User: An arginine on a helix of KhpA, an RNA-binding protein from Bacillota, sits at the site this nanobody addresses. How do the two meet?

The target sequence, possibly a single domain, is: MNEPVPSGARALLVLLLSNLVDHPDAVRVLEQERSGAVIFRVSVHPEDVGKVVGRGGRIVKAIRNLVRAAASQEGRRAMVEVGSP

The starting nanobody is: QVQLVESGGGLVQAGGSLTLSCVASGRTSSINVMGWFRQAPGKEREFVAAIRLVGGTTNYADSVKGRFTISRDDAKNTVYLQMNSLKPEETAVYYCAASLTIGGVYRPDKYDYWGQGTQVTVSS

Backbone model:
């Protein structure tokens, strides 16, 4: 009964963030659909920004690539935007 | 933007069972955690159970472990609380709550939306 069905791109993004941050209670993932694409607007605790972005942006770039690939398998386009609160 | 409606409350004898339901409507795609809290007269609102919608991880208050089960029907935006072996001290208003955060399941201040509550009365 507690067996959620992962929705692909969103589930992957939430899983990645959960494993990267120290403050999951401050992480929000808002979903907005625009023109056949989905935008995931991510905010995190200020102390976790570096953990999500990584040096030279390499971690957030990897997150975007993975989420985009997962969305593509669902026939969707996805973008990830990491913002401050 | 998100509305939560509880149902399933009522009067039950000690040792009995009830199932509570909570239907979420509106802009529900950003909800990450759903939970149940309860408040008895003259007491603080206390955590009962929560489920993370990604991964399905559940958390329970120690006082209800083994007797209560939280579950979700993703297709219907509905969360359930199965309550078995009910005790009179569990008489309370039970509230459904939803959080846009991916964590903080135990703390009421981390929940962004709340239902109106449903009364559960357990008679001895």

Advisor: That arginine, target R10, hydrogen-bonds to the binder's N32 and to the backbone of S29 and S30, all in the CDR1 loop. From CDR2, V54 rests on target A11 and V14. In CDR3, I102 lies against target V14, L17, S18, P24 and V27, while K110 and D112 form salt bridges with target D25 and R28.

Every structure and outcome here is computed, not measured. Swaps are always in the binder, and numbering runs sequentially along each chain, with no antibody scheme.

User: Is S29G/G56M/L100N, one swap in each CDR, predicted to improve on the start?

Advisor: No, it is a large step backward, with no reliable pose. Originally, S29 bonds to target R10, G56 has no steady contact, and L100 grazes the target from V27 to L30. Glycine may loosen CDR1, or asparagine may be too polar to replace leucine, but the effects cannot be separated.

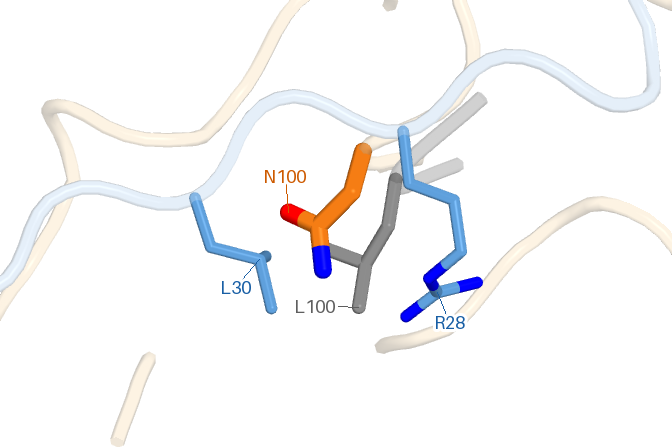
L100N near target R28 and L30, with the old side chain gray, the new one orange and target residues blue. Dashes in these pictures mark polar contacts in a single prediction; the text goes by what most predictions agree on, which may be fewer bonds.

User: Does G56Y/G104Y/R107T raise, lower or preserve predicted binding?

Advisor: It lowers it sharply, and no dependable pose emerges. Of the original residues, only G104 even brushes the target, at D25. Glycine permits tight turns, so tyrosine could distort either CDR2 or CDR3.

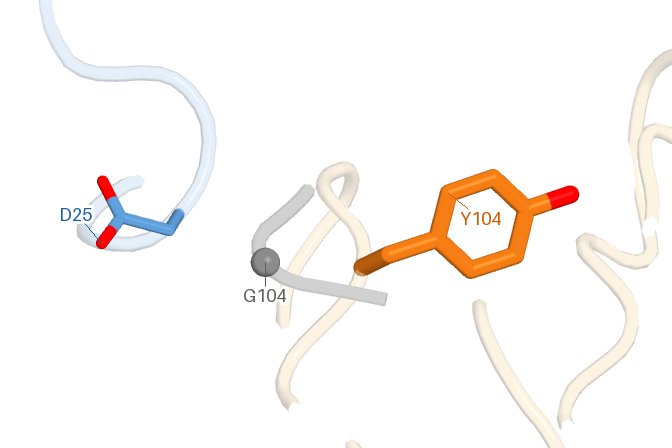
G104Y beside target D25.

User: Does S30T/L100S/K110R improve modelled recognition of the target?

Advisor: No, recognition worsens greatly, and the binder's placement becomes uncertain. S30 normally reaches target R10, L30 and E31, L100 skims the strand, and K110 pairs with target D25. Two swaps are conservative, while L100S removes hydrophobic bulk, but this step isolates none of them.

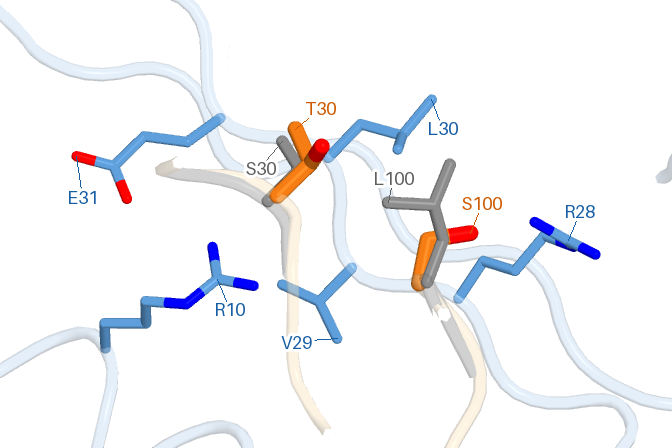
S30T and L100S, laid onto the earlier design's pose, with target R10, R28, V29, L30 and E31.

User: Is S30N/I31T/R52H expected to increase affinity?

Advisor: Yes, an increase is expected, and this becomes the best design so far. Like serine, N30 packs against target L30 and keeps the backbone-mediated hydrogen bonds to target R10 and E31. Position 31 still only grazes target R10, and position 52 in CDR2 still has no steady partner. The contacts don't explain the gain, so all three swaps carry forward with shared credit.

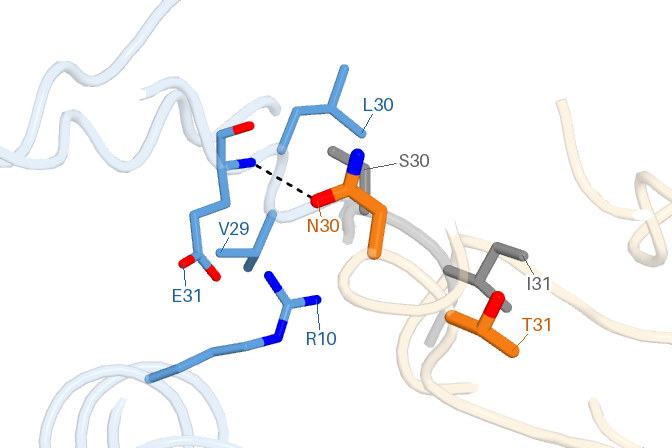
S30N and I31T with target R10, V29, L30 and E31.

User: True or false: L100Y/T101S/R107N, all in CDR3, would boost predicted affinity.

Advisor: False; it falls steeply, leaving no trustworthy pose. In the best design so far, L100 skims the target's strand, T101 packs on target D25 and R28, and R107 forms a salt bridge with that aspartate. Added bulk, a missing methyl or the lost charge could each contribute.

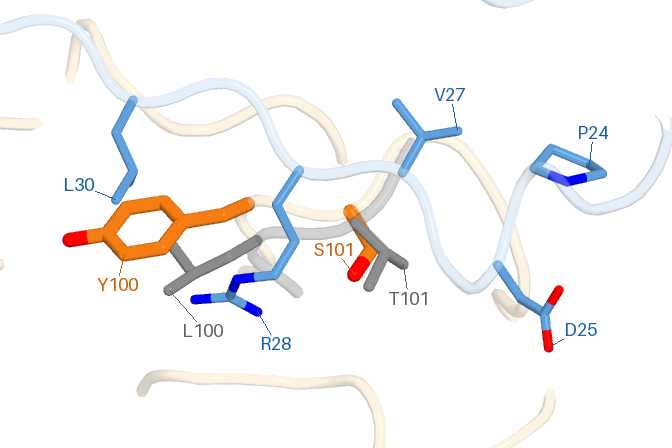
L100Y and T101S with target P24, D25, V27, R28 and L30.

User: Is V33I, in CDR1, likely to hurt the interaction?

Advisor: No, it is predicted to help, and it joins the best design so far. Neither valine nor isoleucine touches the target steadily. The extra carbon may improve packing within the nanobody and support the binding loops, though that is only an inference.

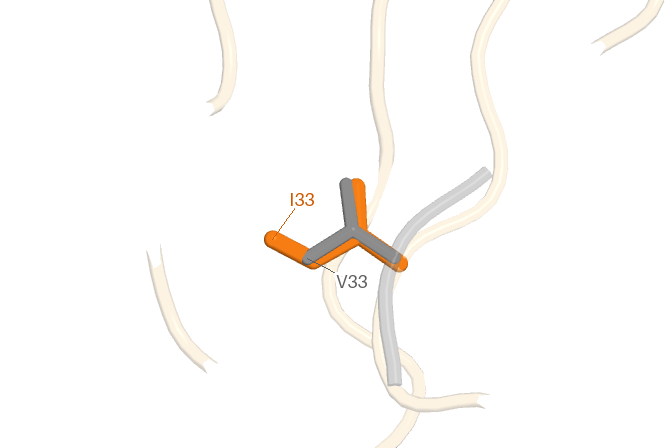
V33I, with no target residue close enough to draw.

User: Is I102V, in CDR3, a predicted improvement on the best design so far?

Advisor: No, it is a step backward. Valine keeps the backbone hydrogen bonds that I102 now makes to target P24 and V27, and still packs on V14, S18 and V27. However, it loses the packing on target L17 and P24, and binder L100 slips from its contact with target R28. This largely hydrophobic patch appears to need isoleucine's longer reach.

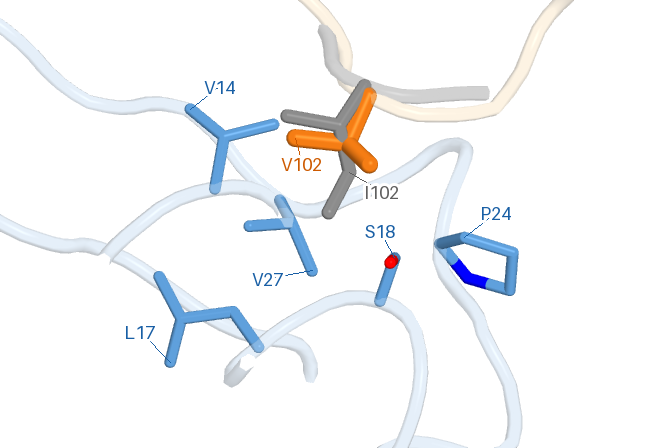
I102V with target V14, L17, S18, P24 and V27.

User: Does T28I/N30L/R107K raise, lower or preserve binding in the model?

Advisor: It lowers it. The new leucine keeps the backbone bond to target R10, but trades packing on target L30 and the hydrogen bond to target E31's backbone for simple contact with E31. Position 28 stays out of steady contact, and position 107 loses what is by now a faint touch on target D25. A polar residue may suit position 30 better, although N30L is not tested alone.

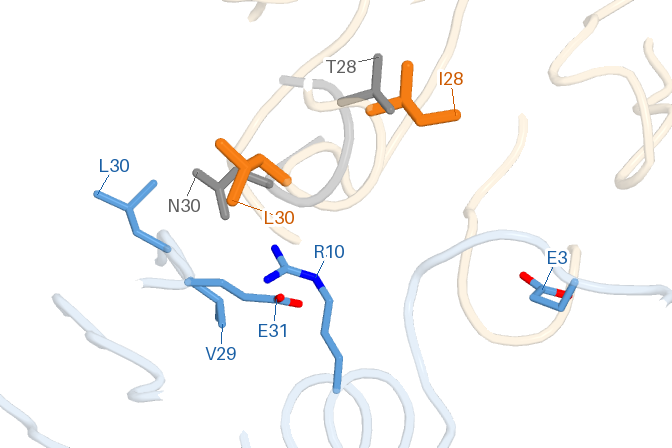
N30L and T28I with target E3, R10, V29, L30 and E31.

User: Does R27K/T101L/G103A improve predicted recognition?

Advisor: No, it worsens markedly. Position 27 in CDR1 grazes target E31 either way, and L101 adds target A26 to threonine's contacts. A103 packs on target P24 and D25 but lacks glycine's backbone bond to P24. Binder I102 also loses its bond to that proline and its contact with target L17. The larger side chains may prop the loop out of place.

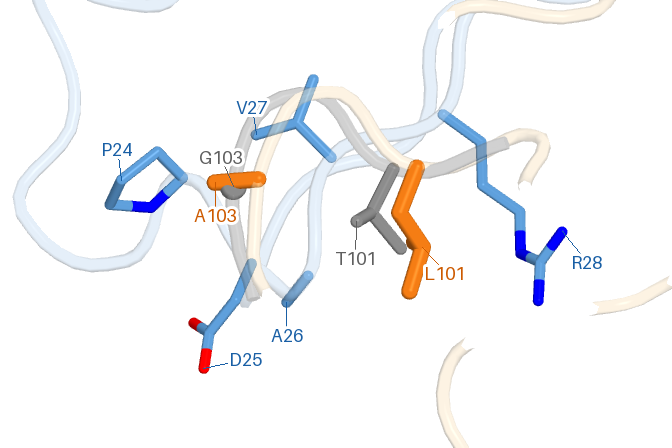
T101L and G103A with target P24, D25, A26, V27 and R28.

User: Is an affinity increase expected from G26S/N30D/D112G?

Advisor: No, a large decrease is expected. Position 26 in CDR1 has no steady contact, and D30 keeps asparagine's contacts, though it brings a negative charge near target E31. D112G removes the salt bridge to target R28, and binder T101 loses that arginine too. A new bridge from binder R107 to target D25 apparently cannot compensate.

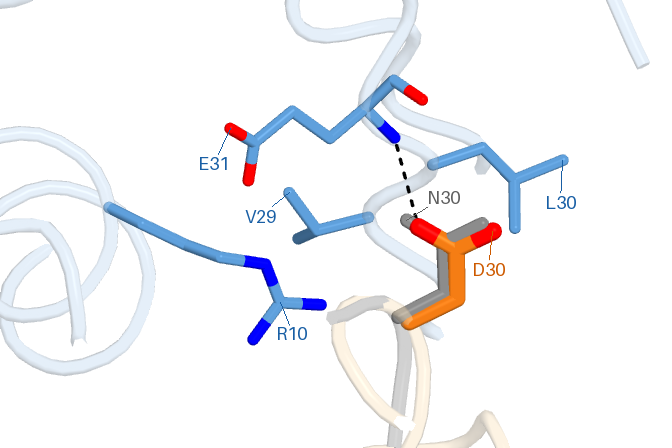
N30D with target R10, V29, L30 and E31.

User: True or false: G26S alone would boost modelled affinity.

Advisor: False; it stays about level, and the swap is not kept. Serine, like glycine, has no steady partner. Elsewhere, binder V54 gains contact with target P6 while L100 loses target R28. This suggests the previous loss comes from N30D, D112G or both.

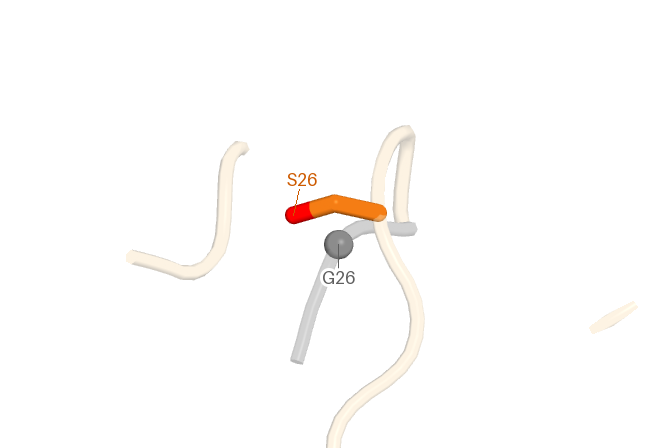
G26S, with no target residue near enough to show.

User: Is T28Y/I102L/G103I likely to hurt the interaction?

Advisor: Yes, it is predicted to hurt badly, with no convincing pose. T28 has no steady contact to lose, but I102 fills the hydrophobic patch and G103 bonds to target P24's backbone. Leucine branches differently from isoleucine, and bulk at 103 could crowd the loop. Their separate effects are unknown.

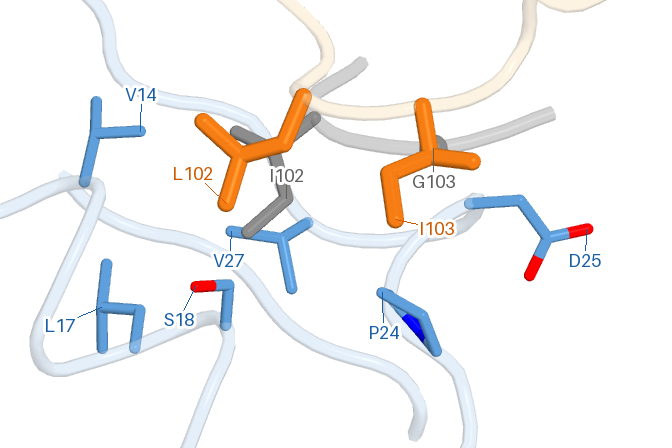
I102L and G103I with target V14, L17, S18, P24, D25 and V27.

User: Is G104K predicted to improve on the best design so far?

Advisor: No, it is a major setback. Despite its opposite charge, lysine only grazes target D25, as glycine does. Binder V105 gains packing on that aspartate while K110 loses it, and I102 loses its backbone bond to target P24. The loop probably relies on glycine's flexibility to hold its shape.

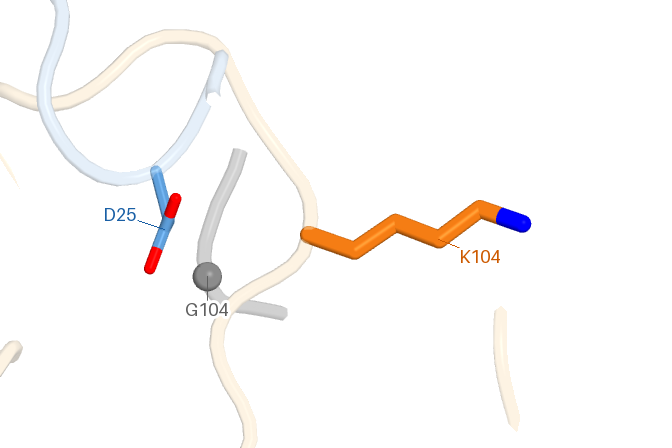
G104K next to target D25.

User: Does L100S by itself raise, lower or preserve computed binding?

Advisor: It lowers it greatly. Serine hydrogen-bonds to target R28 where leucine packs against it. Binder V54 gains target P6, but N30 loses its backbone bond to target R10. Leucine's size and hydrophobicity may help seat the loops, which also fits the losses in variants carrying asparagine or tyrosine here.

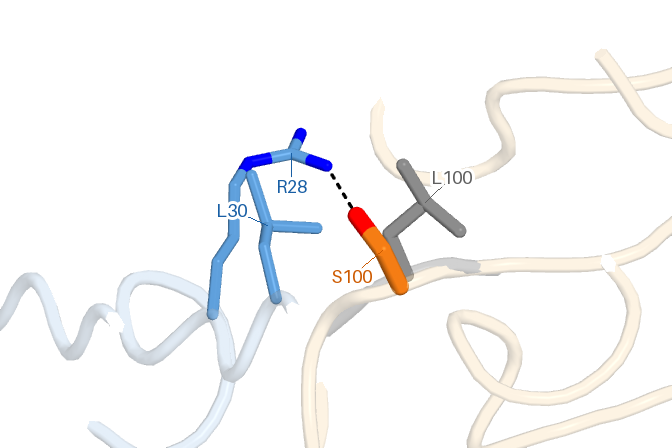
L100S with target R28 and L30.

User: Does S29K give better predicted recognition?

Advisor: No, recognition is essentially unaffected, so serine stays. Lysine keeps the bond to target R10, which uses the binder's backbone, and adds packing on target E31. It forms no salt bridge, and the extra contact brings no clear benefit.

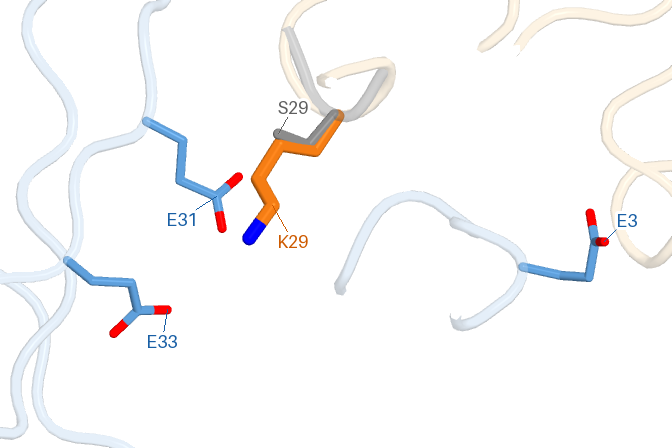
S29K with target E3, E31 and E33.

User: Is S29G/N30T/T31R expected to increase affinity?

Advisor: No, a steep decrease is expected. G29 and T30 keep their backbone bonds to target R10, but position 30 loses target L30 and E31. R31 bonds to target P4's backbone, whereas threonine brushes R10. Binder N32 lets go of target R10, and L100 of target R28. Despite a salt bridge from binder R107 to target D25, the altered CDR1 seems to fit poorly.

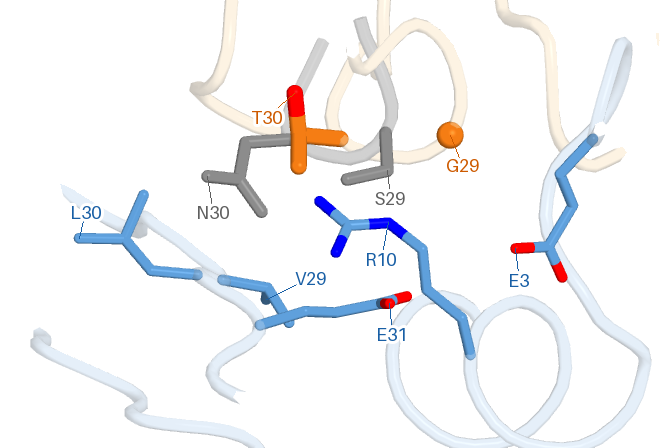
N30T and S29G with target E3, R10, V29, L30 and E31.

User: True or false: G103L would boost predicted affinity.

Advisor: False; it drops sharply, and the model finds no reliable pose. Glycine lies close enough to target P24 for their backbones to bond. A side chain probably obstructs that approach, consistent with the variants containing alanine or isoleucine here.

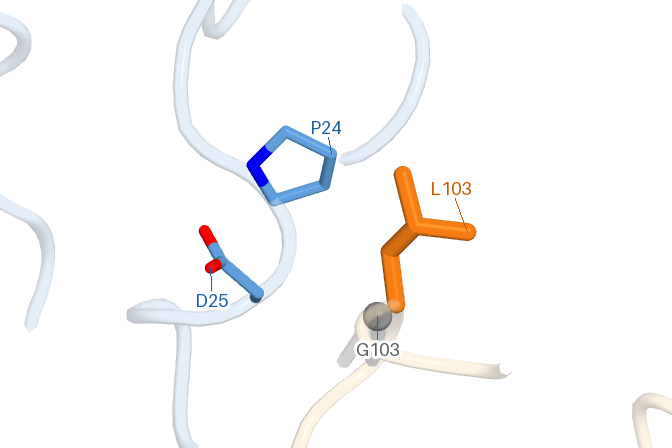
G103L beside target P24 and D25.

User: Is N30D/T101Y/I102Q likely to hurt the interaction?

Advisor: Yes, severe harm is predicted, and the pose is uncertain. The swaps put a negative charge where N30 meets target E31, a large ring where T101 meets target D25 and R28, and a polar amide where I102 covers the hydrophobic patch. Any of these could be responsible.

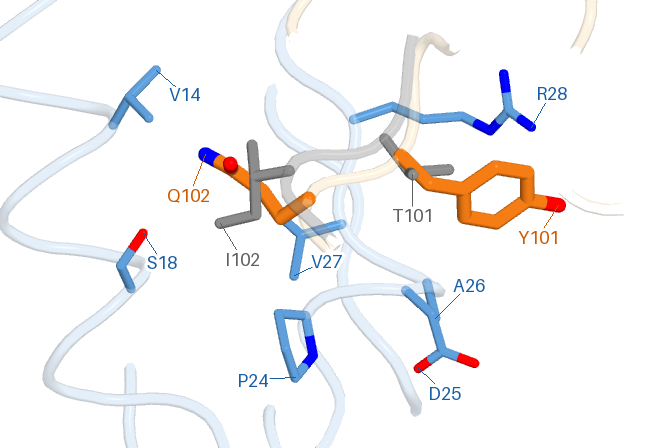
I102Q and T101Y, laid onto the earlier design's pose, with target V14, S18, P24, D25, A26, V27 and R28.

User: Is T31F/T101S/G104S a predicted improvement on the best design so far?

Advisor: No, it is a long step backward. F31 loses threonine's light touch on target R10, and S101 keeps target D25 but loses R28. S104 packs on the aspartate that glycine only brushes, yet I102 loses its backbone bond to target P24. That echoes G104K and hints at a reshaped loop, though all three swaps may matter.

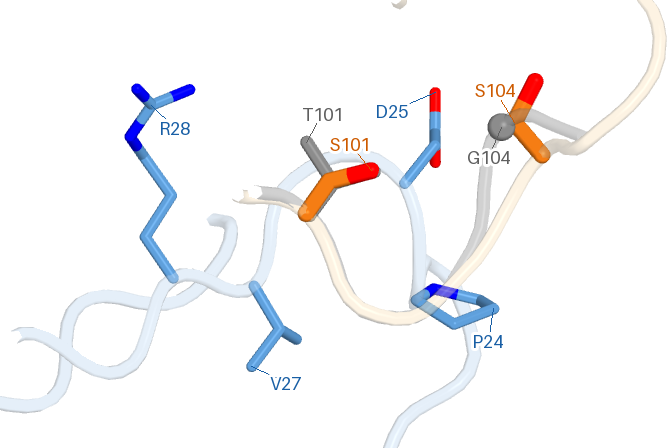
T101S and G104S with target P24, D25, V27 and R28.

User: Which design comes out best overall?

Advisor: The one carrying S30N/I31T/V33I/R52H. It is predicted to bind far better than the start, with a confidently modelled interface.

Its sequence is: QVQLVESGGGLVQAGGSLTLSCVASGRTSNTNIMGWFRQAPGKEREFVAAIHLVGGTTNYADSVKGRFTISRDDAKNTVYLQMNSLKPEETAVYYCAASLTIGGVYRPDKYDYWGQGTQVTVSS

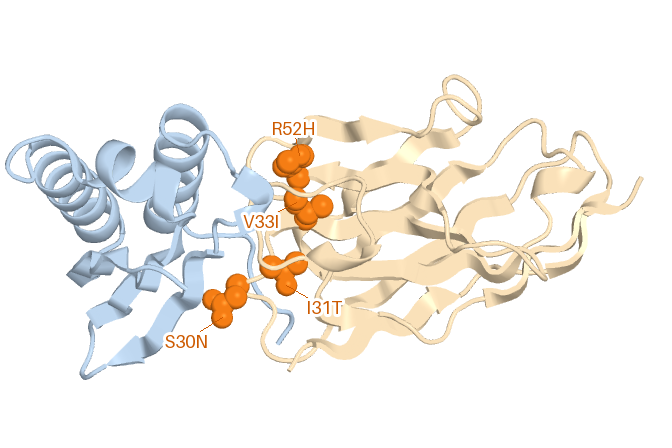
The whole final complex, with the target pale blue, the binder pale orange and side chains that differ from the start as orange spheres.

User: What does this target want from a binder?

Advisor: The predictions favor isoleucine at binder position 102, covering target V14, L17, S18, P24 and V27, with its backbone bonded to P24 and V27. Glycines at 103 and 104 seem to permit that close fit. Leucine at 100 and threonine at 101 pack on target R28, while positive K110 and negative D112 complement target D25 and R28.

In CDR1, the predictions favor holding target R10 through N32 and the backbone of positions 29 and 30. Position 29 accepts serine or lysine, and a small, neutral, polar residue at 30 meets target L30 and E31. Hydrophobic V54 covers target A11 and V14. I33 helps without steady target contact, and T31 and H52 are best kept with N30.

The predictions argue against side chains at 103 or 104, shortening I102 and making position 100 small and polar. Less certainly, they disfavor altering T101 or removing D112's charge. New contacts do not appear to repay disturbing the backbone bonds to target R10 and P24.